Biochemist: How does a small helical protein grip a surface where greasy methionines lie among acidic side chains and exposed backbone groups? That is the problem at this site on ClpS, the bacterial adapter of the ATP-dependent Clp protease.

The target sequence is MSSTDLDRSPHFTPNTTLDESPESVSKKPSLYDVIMLNDDYTPMDFVTKILQTIFHLSEFDSQQLMMTIHTEGQGHCGTYSFDVANTKILEVKEAAQKEGHPLQCKLNPAESDDE

The starting minibinder is SEARERLEAEIEALIAMFEILLRAGLRRARERGSLEEKEAALRRRYGNISRYMESQVAKAVAEAGLEGELERINEELERIKEERYERLLRELLQ

Folding the sequences together gives this model.
Amino acid sequence: MSSTDLDRSPHFTPNTTLDESPESVSKKPSLYDVIMLNDDYTPMDFVTKILQTIFHLSEFDSQQLMMTIHTEGQGHCGTYSFDVANTKILEVKEAAQKEGHPLQCKLNPAESDDE
Amino acid sequence: SEARERLEAEIEALIAMFEILLRAGLRRARERGSLEEKEAALRRRYGNISRYMESQVAKAVAEAGLEGELERINEELERIKEERYERLLRELLQ
């Protein structure tokens, strides 16, 4: 009956949730998906080159993903930690800008446990 | 020959790829506003896919040792590409 922590200010009656509420319901993304976006200006050969050189896909997988990007409007290039994912996106942006292409990627949290 | 048969199979696969990508472009073009904008988007996509196909065909022909046939193959493929593009353009204009 020493639930004296229940007597504390409202800031601490955080109640049962304060006490180690199941952390399984509170998630912070540790991994991120890098998604390449389709455009009709970037040469398709340039896209496959980027997928091979920056994302290290095989020639076959790069061609298949390039087709998916064109048919679906986007495609998943890989899943990485936040810093690595951002580095990959920057590398793509710099390579595309060097050749004058508008190729873009975006970053999405890779959370699979959410409903 | 075996090299020719493999080249023909690869070209057939590239034609199938061309059709798939161009038809996906038709779906996206229908989301544009004016007919002029829709046609411009589809034409741009056609050009990009066509250049890629030409690059892949040239590579496949060289790998097969059949460089002497590249011009004939490209002429045939141009007719195929134009036929498919015109069909899709008519679908867009409906």
């Amino acid at each position: 009956m020493s639930s004296t922590d229940l007597d504390r200010s409202p800031h601490f009656t955080p109640n049962t949730t304060l006490d180690e509420s199941p952390e399984s319901v509170s998630k912070k993304p540790s991994l991120y998906d890098v998604i390449m976006l389709n455009d009709d200006y970037t040469p398709m050969d340039f896209v496959t080159k980027i997928l091979q050189t920056i994302f290290h896909l095989s020639e076959f997988d790069s061609q298949q993903l390039m087709m998916t990007i064109h048919t679906e409007g986007q495609g998943h290039c890989g899943t990485y930690s936040f810093d690595v994912a951002n580095t990959k996106i920057l590398e793509v942006k710099e390579a595309a800008q060097k050749e004058g292409h508008p190729l873009q990627c975006k970053l999405n949290p890779a959370e699979s446990d959410d409903e | 020959s075996e090299a020719r048969e493999r080249l023909e199979a690869e070209i057939e696969a590239l034609i199938a790829m061309f059709e798939i990508l161009l038809r996906a472009g038709l779906r996206r073009a229908r989301e544009r506003g004016s007919l002029e904008e829709k046609e411009a988007a589809l034409r741009r996509r056609y050009g990009n896919i066509s250049r890629y196909m030409e690059s892949q065909v040239a590579k496949a022909v060289a790998e097969a040792g059949l460089e002497g046939e590249l011009e004939r193959i490209n002429e045939e493929l141009e007719r195929i590409k134009e036929e498919r593009y015109e069909r899709l353009l008519r679908e867009l204009l409906q």

Structural biologist: It begins with two helices against the site. The first rests on target Met67 and Thr71, while the second runs from target Asp40 across Met44 to Asp45 and Met66. All structures and outcomes here come from a prediction model, and real binding may differ.

Biochemist: What does p.Asn48Tyr/p.Ile49Glu/p.Gln56Asp do to the starting binder?

Structural biologist: It brings a large predicted loss. In the second helix, binder Asn48 hydrogen-bonds to the target's Thr42 backbone, Ile49 rests on target Met44, and Gln56 grazes target Asp45 and Gln63. The mutant has no reliable placement. Added bulk and new acids beside an acidic surface are plausible causes, but they can't be separated.

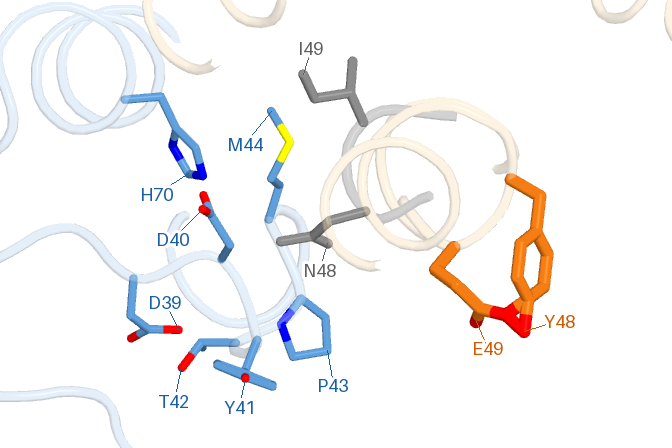
Mutations p.Asn48Tyr/p.Ile49Glu overlaid on the earlier pose near target Thr42 and Met44, with old side chains gray, new ones orange and target residues blue. In every panel, a dashed line is a polar contact in that particular model; some don't hold up in repeat predictions, and the text doesn't count them.

Biochemist: And p.Arg28Gln, in the first helix?

Structural biologist: That is a predicted gain, and it becomes the working design. The arginine only brushes target Asn38 and Gly73, whereas glutamine hydrogen-bonds to the target's His70 backbone. Binder Arg45 gives up its own bond to that backbone and its packing on target Asp40, but the shorter, neutral amide seems to fit well enough to compensate.

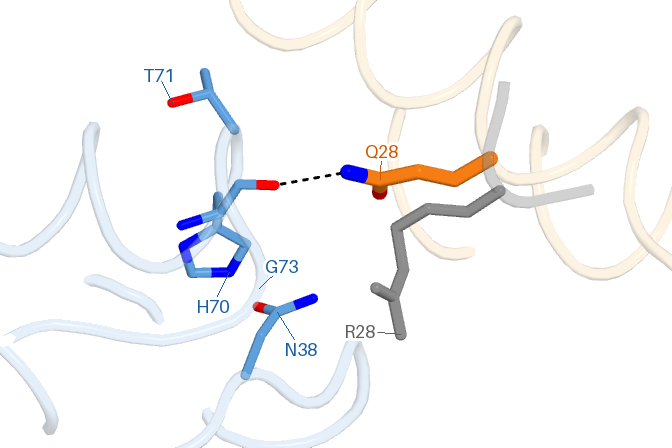
Mutation p.Arg28Gln with target Asn38, His70, Thr71 and Gly73.

Biochemist: What about p.Arg44Glu?

Structural biologist: It is predicted to be harmful. Binder Arg44, in the second helix, lies against target Asp40 and Tyr41 and hydrogen-bonds to the tyrosine. Glutamate keeps only the packing on Tyr41, and its charge probably sits poorly near Asp40.

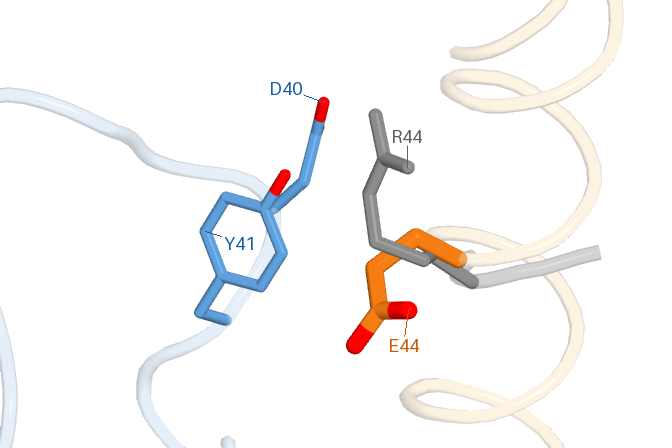
Mutation p.Arg44Glu beside target Asp40 and Tyr41.

Biochemist: How does p.Arg32Leu/p.Gly33Pro/p.Tyr52Phe fare?

Structural biologist: This mutant is more likely to bind, by the model, so the working design takes up all three mutations. Binder positions 32 and 33 lie in a loop, with no lasting target contact before or after. Phe52 keeps the tyrosine's packing on target Met44, Asp45 and Met66, and leans on Gln63 instead of hydrogen-bonding to it. Binder Arg45 regains the target's His70 backbone, and binder Asn48 picks up the Asp40 backbone. A less polar ring may suit the methionines, or proline may stiffen the loop; no mutation is isolated.

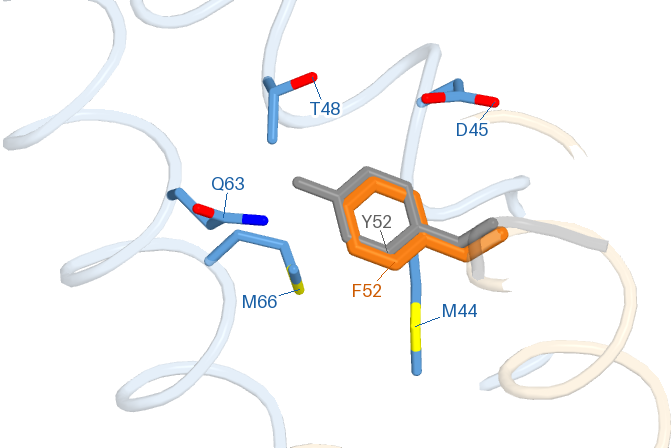
Mutation p.Tyr52Phe among target Met44, Asp45, Gln63 and Met66.

Biochemist: What happens with p.Ile20Val/p.Arg27Leu/p.Arg45Lys?

Structural biologist: The predicted loss is large. In the first helix, shortening Ile20 to valine removes its packing on target Met67, and Leu27 lacks the arginine's light touch on target Thr71. Binder Lys45 keeps the salt bridge to target Asp40, but trades arginine's packing and backbone bond at His70 for a different hydrogen bond to that residue. Binder Gln28 and Asn48 also lose backbone bonds, so the damage looks widespread.

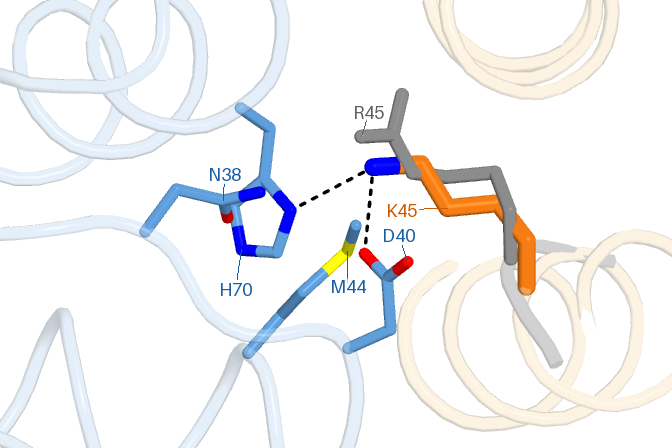
Mutation p.Arg45Lys near target Asp40 and His70.

Biochemist: And p.Arg27Leu alone?

Structural biologist: It is predicted to be harmful, though less so than the triple, which suggests the other mutations added to that loss. Only the faint contact with target Thr71 disappears, while binder Gln56 gains a hydrogen bond to target Gln63. The contacts don't really explain this outcome.

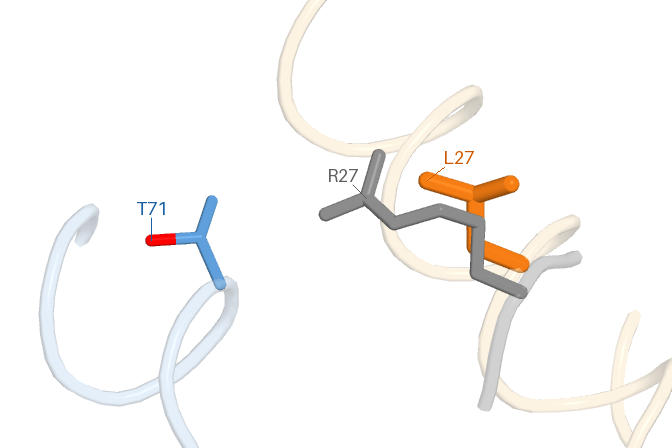
Mutation p.Arg27Leu near target Thr71.

Biochemist: What does the model make of p.Arg44Glu/p.Gln56Asp/p.Lys59Glu?

Structural biologist: By the model, it is far less likely to bind. No dependable bound arrangement emerges. In the working design, Arg44 holds target Asp40 and Tyr41, Gln56 sits near target Asp45, and Lys59 forms a salt bridge with target Glu59. Each of these second-helix positions now brings an acid toward an acid, so repulsion is a reasonable inference.

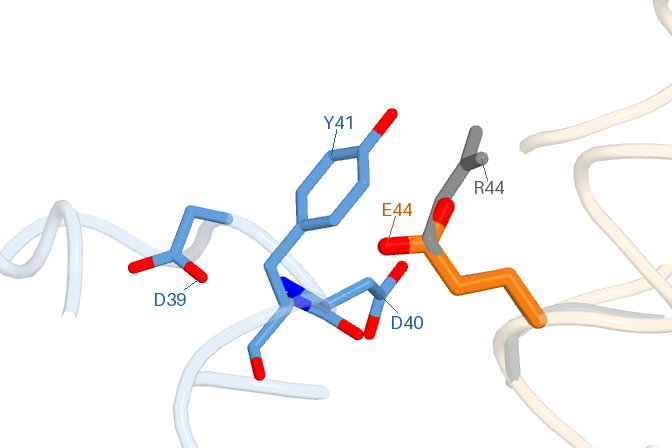
Mutation p.Arg44Glu overlaid on the earlier pose, with target Asp39, Asp40 and Tyr41.

Biochemist: How about p.Arg27Leu/p.Gln56Ser/p.Lys59Ala?

Structural biologist: That gives a large predicted loss. The model cannot place this mutant with confidence. Alanine can't form the salt bridge to target Glu59, serine has less reach toward target Asp45 and Gln63, and Leu27 is already unfavorable alone. No acid is added, so losing existing interactions may be enough.

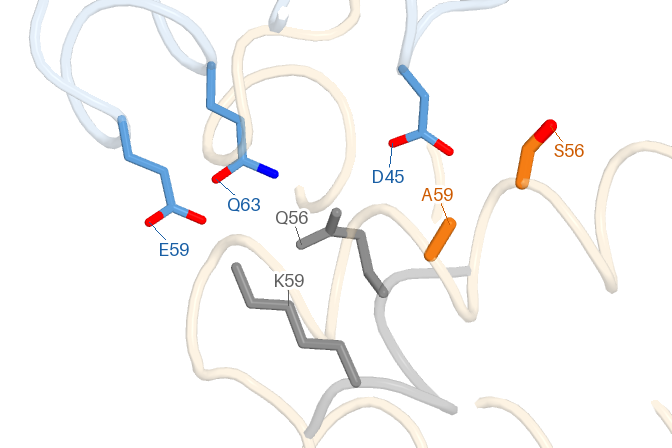
Mutations p.Gln56Ser/p.Lys59Ala overlaid on the earlier pose, with target Asp45, Glu59 and Gln63.

Biochemist: What comes of p.Ala24Val?

Structural biologist: A predicted loss. Like alanine, valine at this first-helix position touches target Thr71. However, binder Gln28 loses its bonds to the target's His70 and Thr71 backbone, and binder Leu21 leaves target Met44. The branched side chain probably holds the helix away, and new bonds from binder Gln56 to target Asp45 and Gln63 don't make up for it.

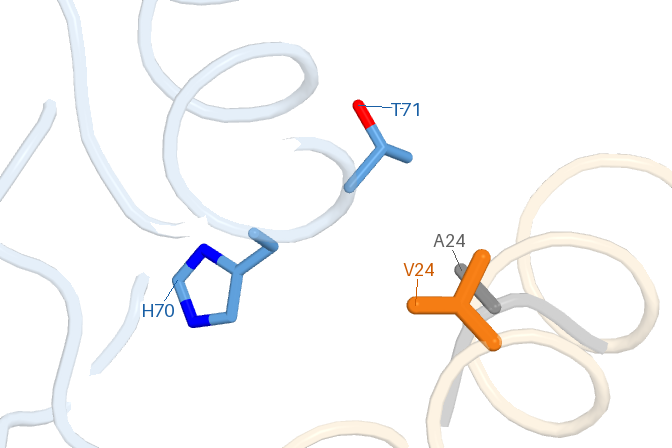
Mutation p.Ala24Val beside target His70 and Thr71.

Biochemist: And p.Ala3Asp/p.Gln28Arg/p.Asn48Tyr?

Structural biologist: It is predicted to be very harmful. Binder position 3 stays clear of the target. Arg28 bonds to the target's His70 backbone but misses Thr71, which glutamine reaches in the working design. Asn48 there bonds to the backbone of target Asp40, Thr42 and Met44; tyrosine packs broadly but keeps only the Thr42 bond. Binder Arg44 also loses its bond to target Tyr41. The missing hydrogen bonds may matter most, though the mutations share the blame.

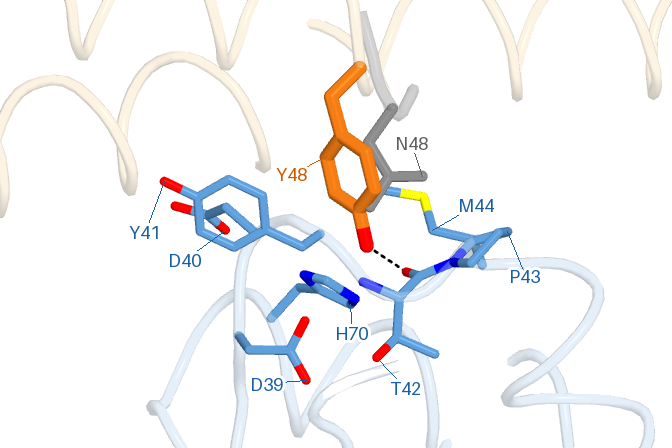
Mutation p.Asn48Tyr near target Asp40, Thr42, Met44 and His70.

Biochemist: What is the effect of p.Lys59Tyr?

Structural biologist: Binding becomes much less likely, by the model. The salt bridge to target Glu59 disappears, and tyrosine finds no stable partner. Binder Asn48 and Phe52 also lose packing on target Met44 and Gln63, respectively. The charge pair appears to anchor this end of the second helix, consistent with the mutants carrying Glu59 or Ala59 in the binder.

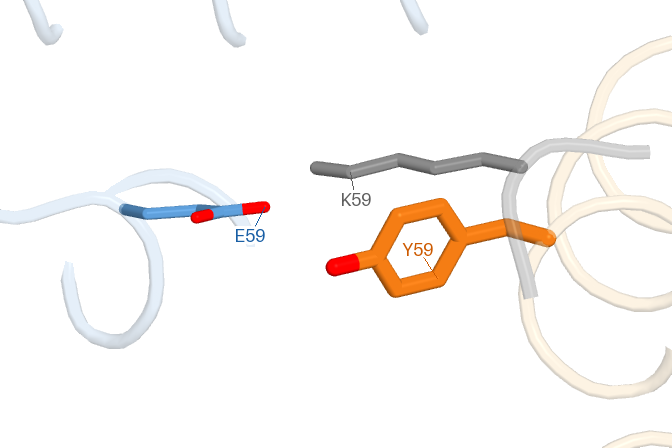
Mutation p.Lys59Tyr opposite target Glu59.

Biochemist: Where does p.Asn48Phe leave the binder?

Structural biologist: With a large predicted loss. The ring touches the target from Asp40 through Met44, plus His70, but it cannot replace asparagine's hydrogen bonds to the backbone. Binder Arg44 loses its bond to target Tyr41 and its packing on Asp40. As with tyrosine, broader contact seems a poor exchange for a small amide that satisfies the target's loop.

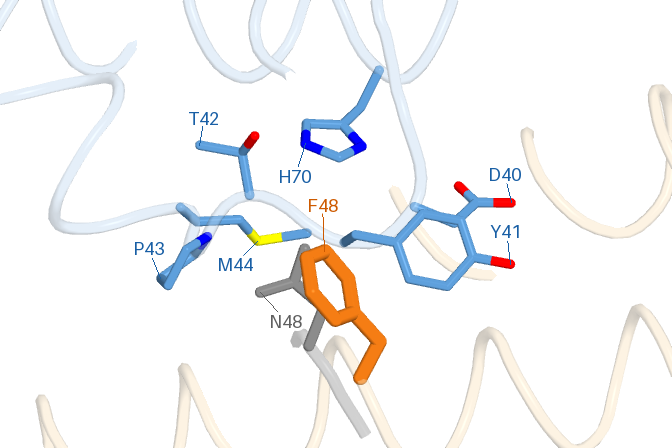
Mutation p.Asn48Phe against target Asp40 through Met44 and His70.

Biochemist: What about p.Gln28Ala?

Structural biologist: The model predicts harm. Alanine has neither the length nor the polar group to bond to the target's His70 and Thr71 backbone, and it makes no lasting contact. Binder Leu21 also slips off target Met44, hinting that the glutamine helps seat the first helix.

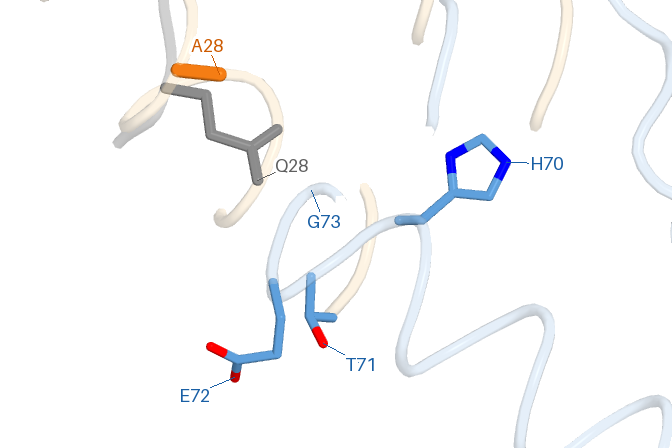
Mutation p.Gln28Ala near target His70 through Gly73.

Biochemist: And p.Gln28Thr?

Structural biologist: That is a predicted loss too. Threonine can hydrogen-bond, yet it makes no consistent target contact, and glutamine's backbone bonds vanish. Binder Asn48 also lets go of target Met44. Polarity apparently needs the right reach here.

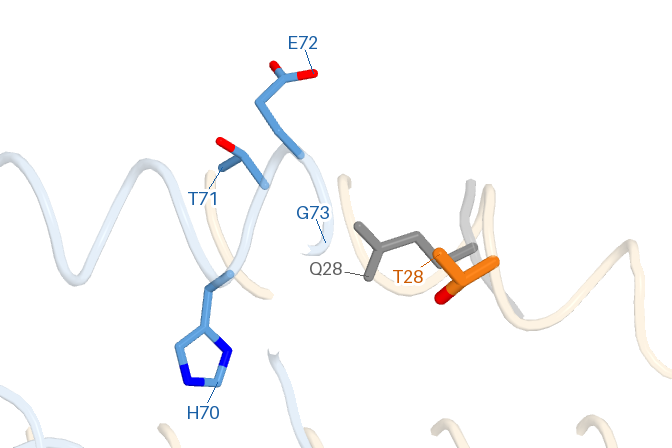
Mutation p.Gln28Thr near target His70 through Gly73.

Biochemist: How does p.Arg44Met compare with the working design?

Structural biologist: It is less likely to bind, by the model. Methionine preserves the packing on target Asp40 and Tyr41 but not the hydrogen bond to Tyr41, and neighboring binder Arg45 and Asn48 each shed a backbone bond. Together with the glutamate result, this suggests arginine's charged, hydrogen-donating tip matters beyond its long stem.

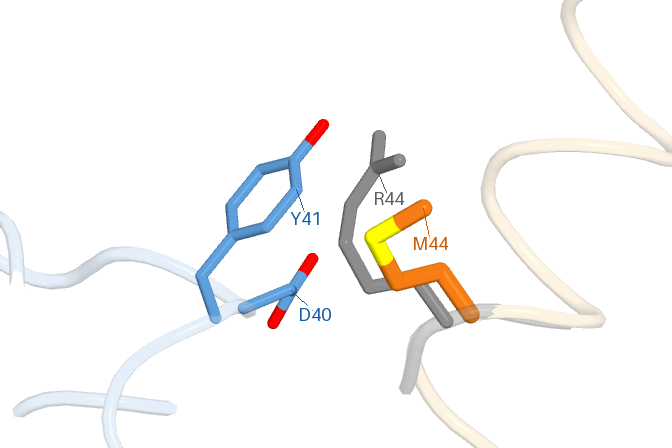
Mutation p.Arg44Met beside target Asp40 and Tyr41.

Biochemist: What does p.Leu21Phe/p.Arg45Lys/p.Ile49Met do?

Structural biologist: It is predicted to be strongly harmful. Binder Phe21 keeps leucine's contacts with target Met44 and Met67 and adds His70, while binder Met49 lies on Met44 as isoleucine does. Binder Lys45 retains the salt bridge to target Asp40 but loses His70. Both mutants with Lys45 lack arginine's backbone bond there, although neither isolates it, and crowding by the ring could contribute here.

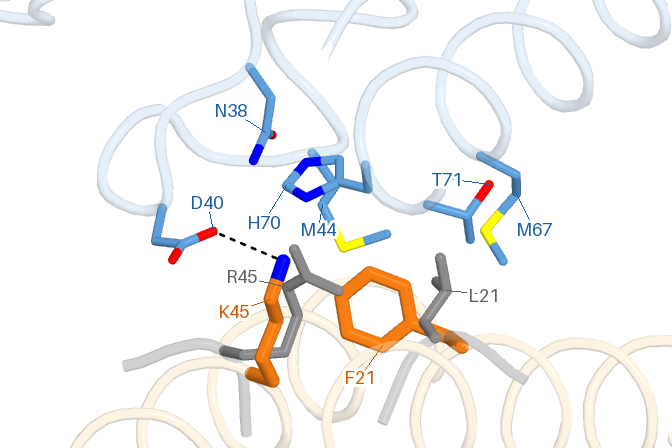
Mutations p.Leu21Phe/p.Arg45Lys with target Asp40, Met44, Met67 and His70.

Biochemist: And p.Ala24Leu?

Structural biologist: A large predicted loss, greater than with valine. Leucine still meets target Thr71, but binder Gln28 loses its bonds to the target's His70 and Thr71 backbone, and binder Arg45 loses its bond to His70. The gap seems to leave little room beyond a methyl group.

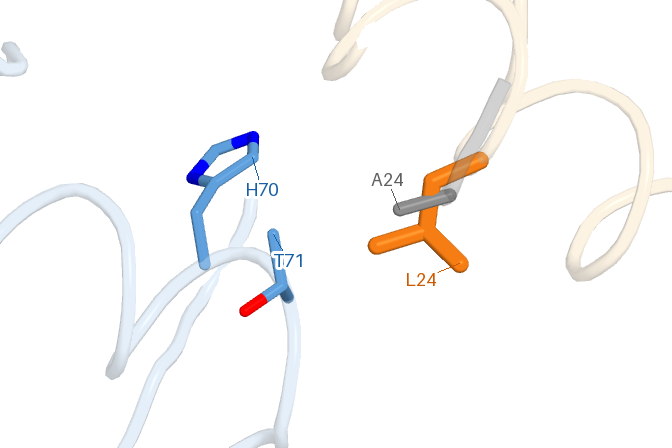
Mutation p.Ala24Leu beside target His70 and Thr71.

Biochemist: What happens with p.Ala24Ser/p.Arg44Ser/p.Phe52His?

Structural biologist: The model makes it far less likely to bind. Binder Ser24 still touches target Thr71, and binder Ser44 exchanges arginine's hold on target Asp40 and Tyr41 for a bond to the Asp40 backbone. Binder His52 keeps most of the ring's packing and hydrogen-bonds to target Asp45 and Gln63. Yet binder Gln28, Arg45 and Asn48 each lose a backbone bond. The new polar contacts apparently fail to compensate, with no single mutation identifiable as the cause.

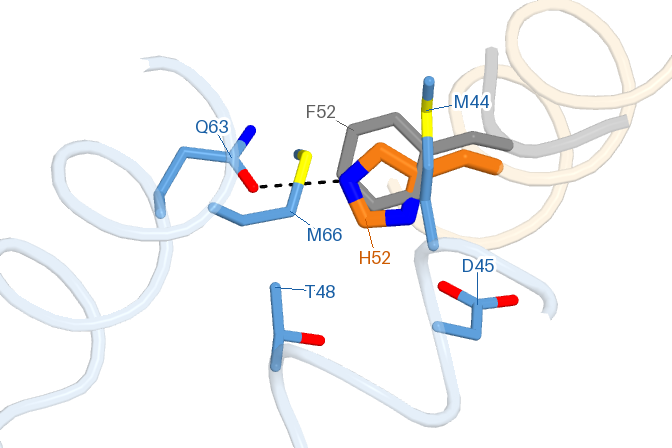
Mutation p.Phe52His among target Met44, Asp45, Gln63 and Met66.

Biochemist: Which design comes out best overall?

Structural biologist: The one carrying p.Arg28Gln/p.Arg32Leu/p.Gly33Pro/p.Tyr52Phe. It is a large predicted gain over the start, with a confidently modelled interface.

Its sequence is SEARERLEAEIEALIAMFEILLRAGLRQARELPSLEEKEAALRRRYGNISRFMESQVAKAVAEAGLEGELERINEELERIKEERYERLLRELLQ

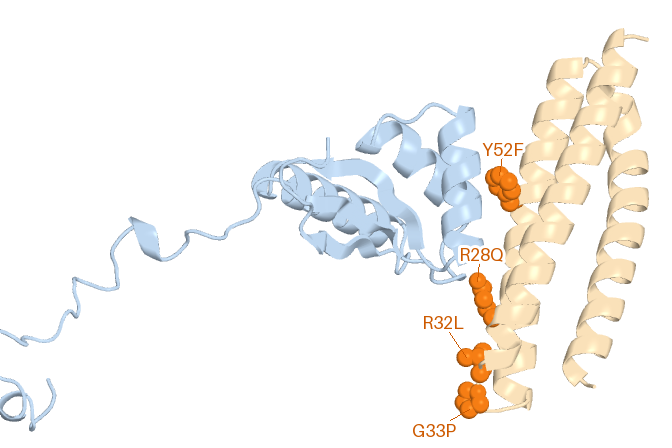
The whole final complex, with the target pale blue, the binder pale orange and side chains that differ from the start as orange spheres.

Biochemist: So what does this target want from a binder?

Structural biologist: The predictions favor a nonpolar center held by well-placed polar groups. Binder Met17, Ile20, Leu21, Ile49 and Phe52 cover target Met44, Met66 and Met67, with a small Ala24 against Thr71. Amides at binder positions 28 and 48 bond to the target's backbone, Gln28 at His70 and Thr71, and Asn48 at Asp40, Thr42 and Met44. Binder Arg44 and Arg45 engage target Asp40, Tyr41 and His70, binder Ser55 bonds to target Asp45, and binder Lys59 pairs with target Glu59.

They disfavor bulk at binder position 24, aromatic rings at 48, short side chains at 28, leucine at 27, loss of the positive charge at 44 or 59, and added acids facing this acidic surface. Extra packing is not expected to help when it costs the backbone hydrogen bonds.